The nanobody covered a largely helical surface on an XRE-family helix-turn-helix transcriptional regulator from Hyphomicrobiales, where a glycine and a tryptophan lay among several arginines.

Target sequence: MKSLKDWREGKGWNTQRLAEELGLDERSGAGTVWRWETGRSRPDADVVAKIAEITGGAVTAHDMHLTRLAFLQVKSPSAGVAA

Starting nanobody: EVQLQASGGGLVQAGGSLRLSCAASGRTSSIYLTAWFRQAPGKEREFVTAIRRRSGSTSYTDSVKGRFTISRDNAKNTVYLEMNSLKPEDTAVYYCATVDADPEEFNGGEAWFDYWGQGTQVTVSS

In silico complex, binder last:
Amino acid sequence: MKSLKDWREGKGWNTQRLAEELGLDERSGAGTVWRWETGRSRPDADVVAKIAEITGGAVTAHDMHLTRLAFLQVKSPSAGVAA
Amino acid sequence: EVQLQASGGGLVQAGGSLRLSCAASGRTSSIYLTAWFRQAPGKEREFVTAIRRRSGSTSYTDSVKGRFTISRDNAKNTVYLEMNSLKPEDTAVYYCATVDADPEEFNGGEAWFDYWGQGTQVTVSS
Repeated sequence: MKSLKDWREGKGWNTQRLAEELGLDERSGAGTVWRWETGRSRPDADVVAKIAEITGGAVTAHDMHLTRLAFLQVKSPSAGVAA
Repeated sequence: EVQLQASGGGLVQAGGSLRLSCAASGRTSSIYLTAWFRQAPGKEREFVTAIRRRSGSTSYTDSVKGRFTISRDNAKNTVYLEMNSLKPEDTAVYYCATVDADPEEFNGGEAWFDYWGQGTQVTVSS
């Protein structure tokens, strides 16, 4: 289980709970987590490190990178993945 | 790949009415949720109302319930906001926004939206 979304759901957490564990703003955090989990946004390096810490290494920087790449491929399938 | 055009704003006296339109173009068949946000001078942008494209189910912030009605015309790829009983505190730039995935945990936050229109000014004089 390598995606942040799958890890979070495996814990029984909603996006707001993960946002709280990451120290994100109460108002905006759930949507921000959702953007990261879907690859709509890429978290900065310090957030990637915190995700790896919280998940005990189950979700790595590489996993977050692959999530972002998968989104870009869906958005532009004829151009290829982040070619 | 969705472009949004918000229109219909203007100057109106308190108690008056306006209808805003949000016309979508591009890959509009992928739209799941459309919302209106507004930003008054010096304030953060705030959620006003949303409508789901397929079901038509709606939500409203408390301060506009009973006065504003969101609706959609899927054939025209347009979402409307009927604003009645307008108050000076409704003065703001109104923005429409959409997302092309189902945000089941949607809570009125801006981060849930991918595409934003340019705003249309609504000014309500006393």

Numbering runs sequentially along each chain, without an antibody scheme, and residues belong to the binder unless marked as the target's. All structures and binding outcomes were computed rather than measured.

Initially, CDR3 made most of the contacts. W112 lay against target A30, G31 and W34, E105 hydrogen-bonded to target T15, and D100 and D114 paired with target arginines. Each step mutated the best design so far, called the parent sequence, within CDR3 unless noted.

## Step 1: D102N+W112Y

D102N+W112Y was predicted to strengthen binding, and both mutations were kept. Position 102 had no stable target contact before or after. The smaller Y112 retained target G31 and W34 but lost A30, while V99 packing and an F113 backbone hydrogen bond also disappeared. These losses did not explain the gain.

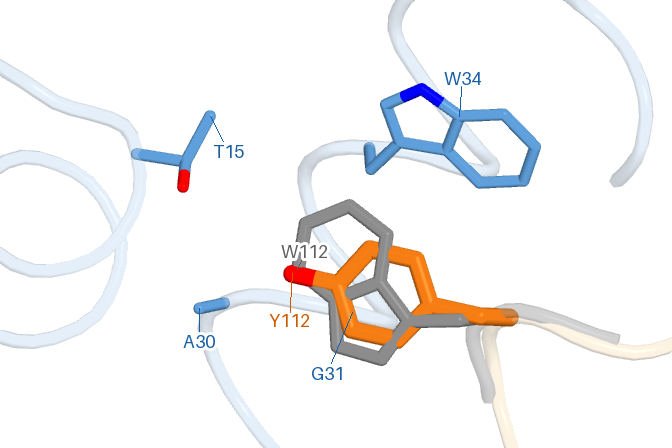
W112Y near target T15, A30, G31 and W34, with the old side chain gray, the new one orange and target residues blue. Dashes in these pictures mark polar contacts in a single prediction; some don't hold up in repeat predictions, and the text doesn't count them.

## Step 2: N107D+D114L

Against the parent sequence, N107D+D114L was computed to be far worse. N107 had grazed target R27 and A30, while D114 had formed salt bridges with target R35 and R40. The variant could not be placed reliably, plausibly because leucine cannot pair with arginine, although N107D may have contributed.

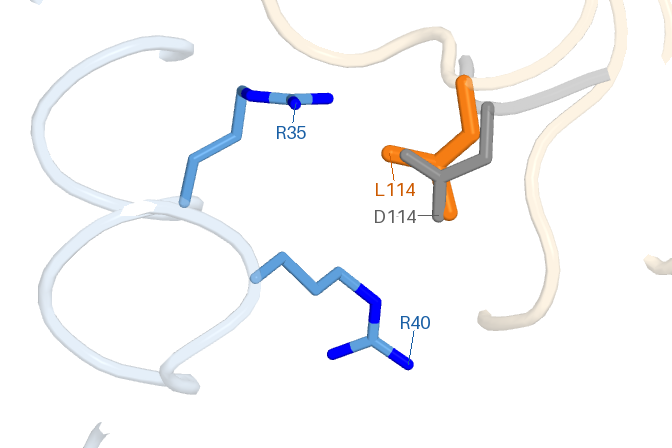
D114L beside target R35 and R40.

## Step 3: G109H

The predicted effect of G109H was to weaken binding. Glycine had made no lasting contact, whereas histidine rested against target R27 and S28. The added packing did not account for the decline.

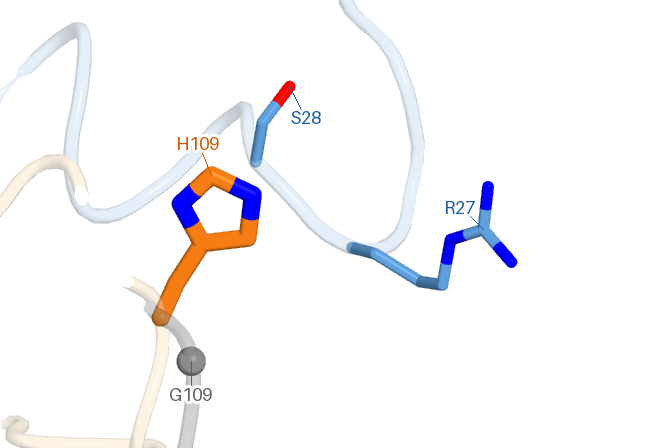
G109H beside target R27 and S28.

## Step 4: V99Q+P103N

V99Q+P103N greatly destabilized the modelled complex. V99 had only brushed target W34 and R40, and P103 had packed against that tryptophan. No dependable pose remained, perhaps because two polar amides suited the aromatic surface poorly or the loop needed proline's rigidity.

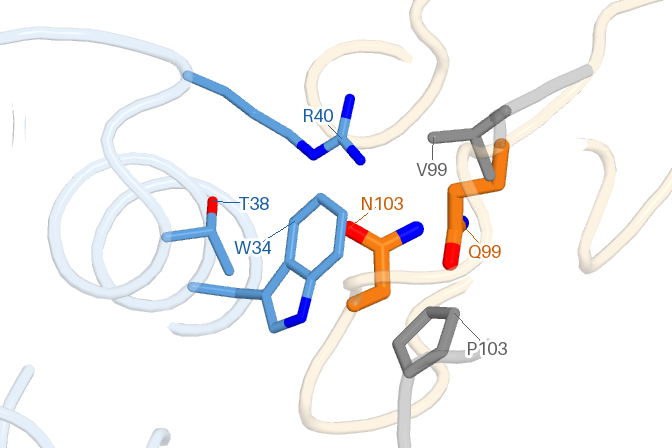
V99Q+P103N on the earlier pose, with target W34, T38 and R40.

## Step 5: Y112F+F113Y

The Y112F+F113Y variant was expected to bind far less tightly than the parent sequence. It removed a hydroxyl from the ring covering target G31 and W34 and added one to the ring skimming target R35. Its placement became uncertain, and neither mutation could be blamed alone.

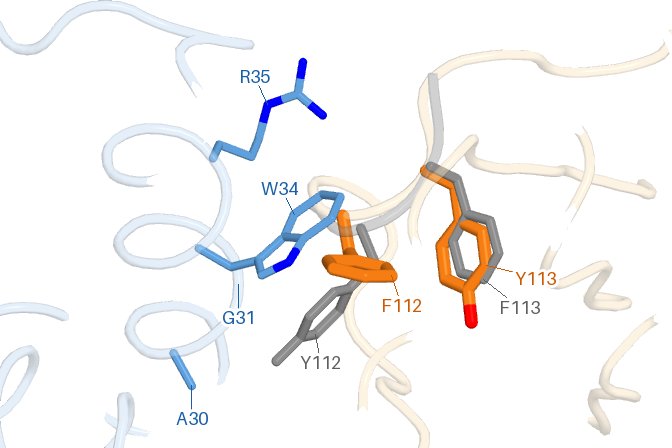
Y112F+F113Y on the earlier pose, with target G31, W34 and R35.

## Step 6: D100V

D100V was predicted to weaken binding severely. Aspartate had formed a salt bridge with target R40, and valine left no credible pose. This single mutation suggested that the arginine needed an acidic partner here.

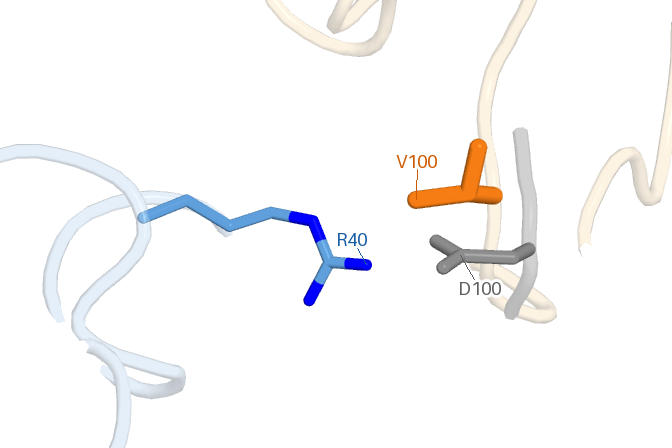
D100V beside target R40.

## Step 7: A111L

Compared with the parent sequence, A111L was computed to be better, and it was carried forward. Leucine preserved alanine's packing on target G31 and backbone hydrogen bond to target R35, while adding packing against target T32 and R35. The larger aliphatic group probably filled spare room along the helix.

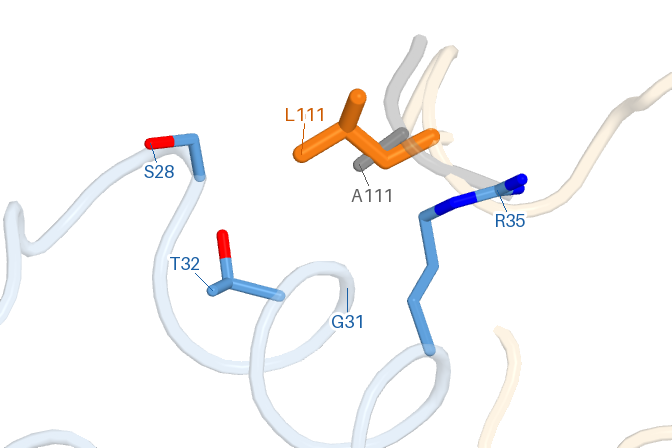
A111L among target S28, G31, T32 and R35.

## Step 8: Y112W

The modelled effect of the reversion Y112W was to weaken binding. Tryptophan regained target A30 alongside G31 and W34, so broader contact did not mean a better fit. This comparison isolated a preference for tyrosine that step 1 could only suggest.

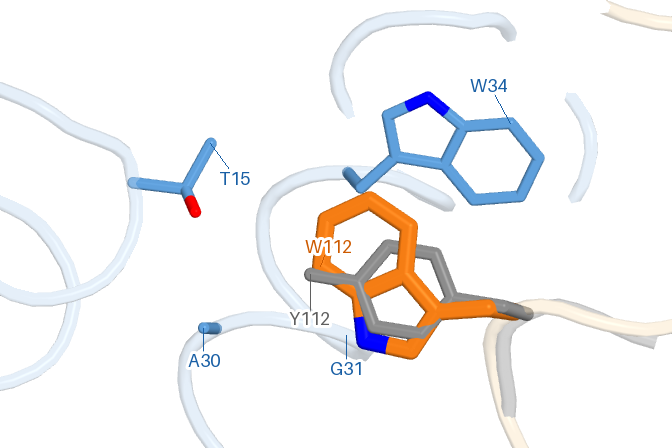
Y112W near target T15, A30, G31 and W34.

## Step 9: L111P+Y112I

L111P+Y112I strongly destabilized the predicted complex, leaving its arrangement unresolved. Proline may have distorted the backbone that bonded to target R35, while isoleucine removed the flat ring lying over target G31 and W34.

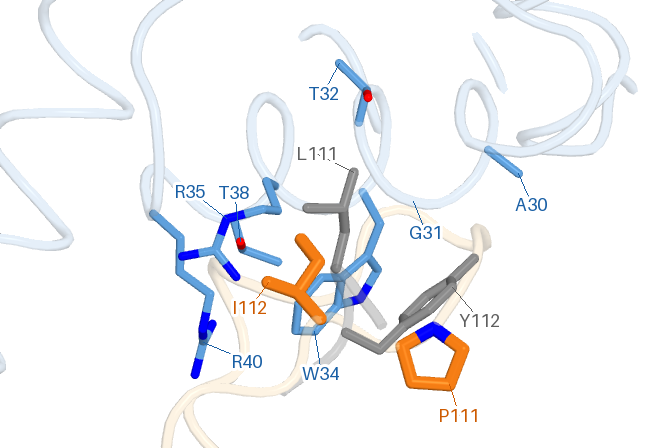
L111P+Y112I on the earlier pose, with target G31, T32, W34 and R35.

## Step 10: D114H

The D114H variant was expected to bind much less tightly than the parent sequence. Aspartate had bridged target R35 and R40, and mostly neutral histidine gave no reliable pose. As in step 2, losing the negative charge was a likely cause.

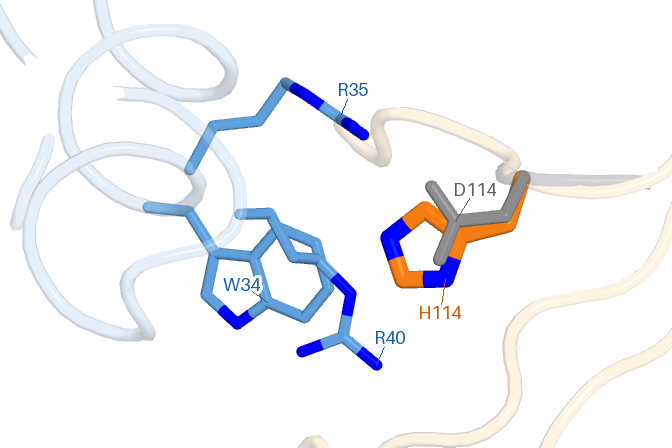
D114H on the earlier pose, with target W34, R35 and R40.

## Step 11: L111M+Y112F

L111M+Y112F was predicted to weaken binding. Methionine kept leucine's contacts except target T32, and phenylalanine added target A30 to G31 and W34. Framework R45 gained a backbone hydrogen bond to target R27. The lost packing or missing hydroxyl may have outweighed these additions.

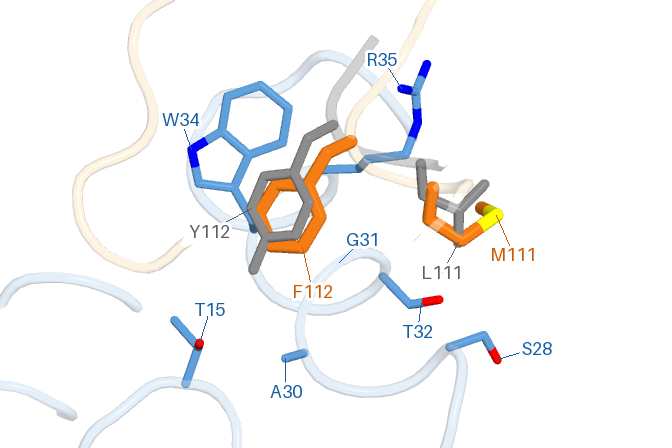
L111M+Y112F near target A30, G31, T32, W34 and R35.

## Step 12: E105H+L111H

Relative to the parent sequence, E105H+L111H was computed to be far worse. E105 had made a salt bridge with target R8, packed against target N14 and T15, and hydrogen-bonded to the latter. H105 retained only packing on that threonine. H111 kept the backbone bond but traded packing on target G31, T32 and R35 for S28. Either loss could have mattered.

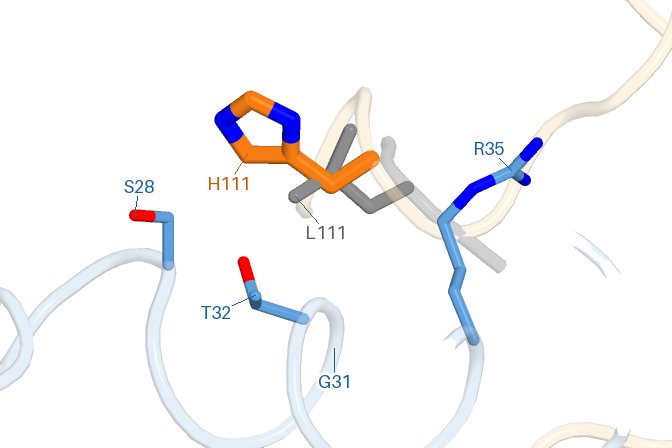
L111H among target S28, G31, T32 and R35.

## Step 13: E105Q+F113Q

The predicted effect of E105Q+F113Q was to weaken binding sharply, and no trustworthy pose emerged. Q105 resembled glutamate in shape but lacked the charge that had paired with target R8. F113 had scarcely reached target R35, though its ring may have supported the loop.

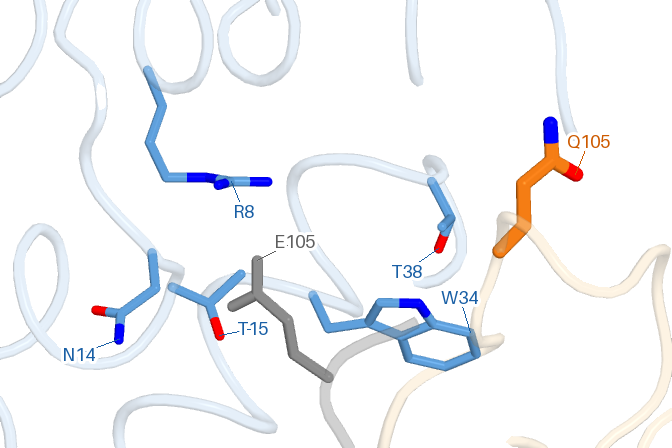
E105Q on the earlier pose, with target R8, N14 and T15.

## Step 14: E105K+Y112H

E105K+Y112H severely destabilized the modelled complex. Lysine reversed the charge facing target R8, and histidine offered target G31 and W34 a smaller, more polar ring. With the variant's position uncertain, repulsion and poorer packing both remained possible explanations.

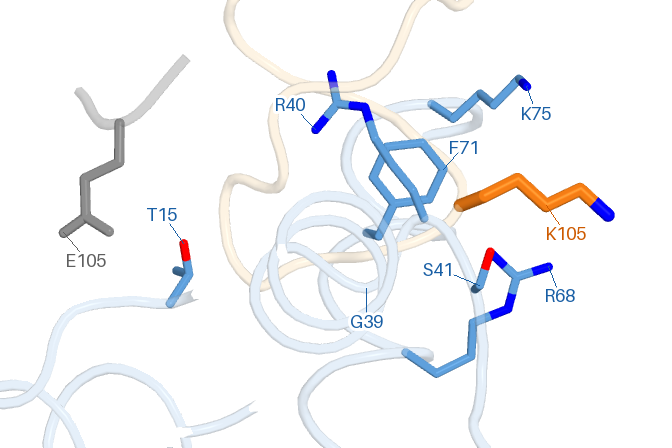
E105K on the earlier pose, with target residues including T15, R40 and K75.

## Step 15: P103I+L111R

The P103I+L111R variant was expected to bind far less tightly than the parent sequence, and it could not be positioned convincingly. It replaced the proline against target W34 and put a positive charge where leucine had touched target R35, a potentially repulsive pairing.

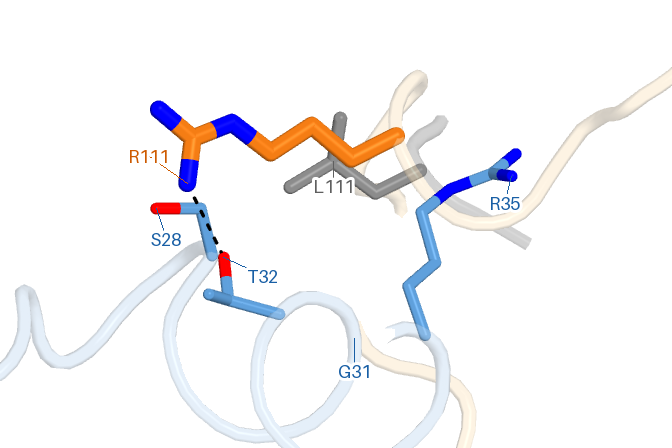
L111R among target S28, G31, T32 and R35.

## Step 16: G109H+L111I

G109H+L111I was predicted to strengthen binding, and both mutations entered the parent sequence. H109 added packing against target R27 and S28, while I111 preserved leucine's contacts. N107 and Y112 gained hydrogen bonds to the target backbone at R27 and G31, respectively. Because G109H had been unfavorable alongside A111, its effect may have depended on position 111, although L111I was never tested alone.

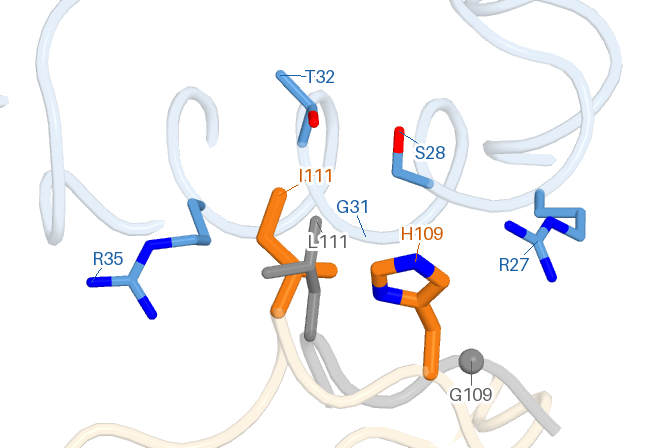
G109H+L111I near target R27, S28, G31, T32 and R35.

## Step 17: R27M+D100Y

Against the parent sequence, R27M+D100Y was computed to be much worse. The binder's R27, in CDR1, had only grazed target P77, and methionine made no stable contact. Y100 lost aspartate's salt bridge and backbone hydrogen bond to target R40, the likelier cause given step 6. E104 gained contacts with target K5, R8 and W34, but A101, E105 and I111 each lost packing.

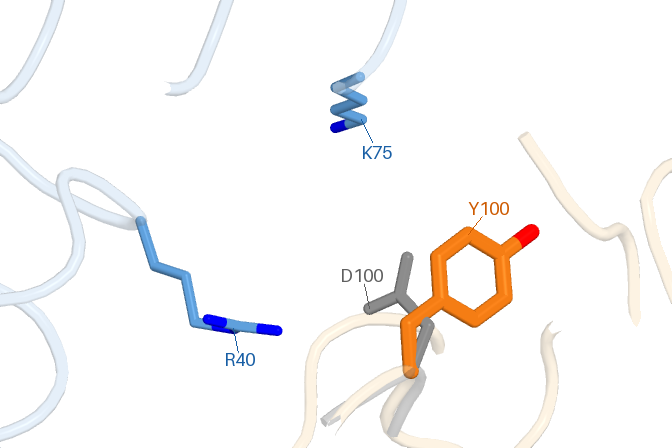
D100Y with target R40 and K75.

## Step 18: P103V+Y112W

The predicted effect of P103V+Y112W was to weaken binding greatly, with no reliable pose remaining. Both original residues had touched target W34, and Y112 had also hydrogen-bonded to the backbone of target G31. Tryptophan had already been disfavored in step 8, and losing proline may have compounded that cost.

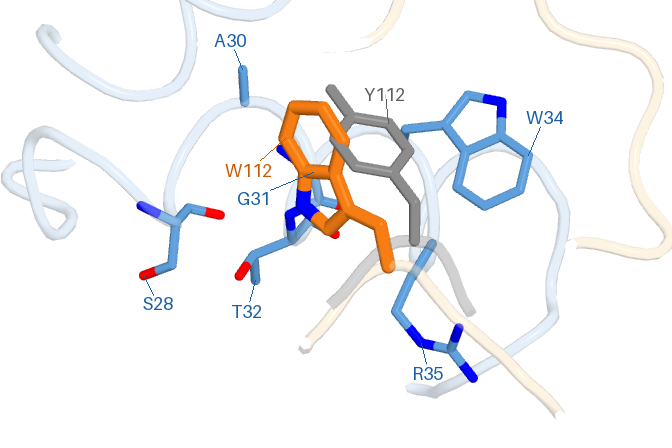
Y112W on the earlier pose, with target A30, G31, W34 and R35.

The best design came from step 16. It carried D102N+G109H+A111I+W112Y relative to the start, had a confidently modelled interface and was predicted to bind far better than the starting nanobody.

Final sequence: EVQLQASGGGLVQAGGSLRLSCAASGRTSSIYLTAWFRQAPGKEREFVTAIRRRSGSTSYTDSVKGRFTISRDNAKNTVYLEMNSLKPEDTAVYYCATVDANPEEFNGHEIYFDYWGQGTQVTVSS

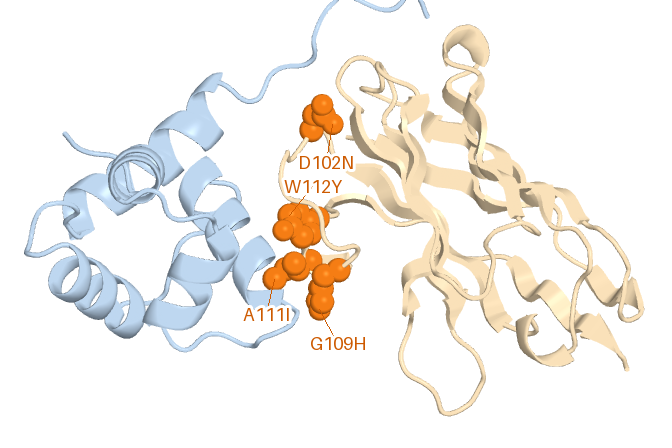
The final complex, with the target pale blue, the binder pale orange and side chains differing from the start as orange spheres.

For this target, the predictions favored a CDR3 combining acidic anchors with close packing along a helix. D100 and D114 paired with target R40, D114 also with target R35, and E105 hydrogen-bonded to target T15. Position 111 suited a branched aliphatic residue, leucine or isoleucine, against target G31, T32 and R35, while position 112 suited tyrosine over target G31 and W34. P103 also lay against that tryptophan, although its importance, like that of E105, rested only on paired mutations. H109 was favored together with I111. The changes to avoid were removing the acids, replacing P103 or Y112, and probably placing proline, histidine or arginine at 111.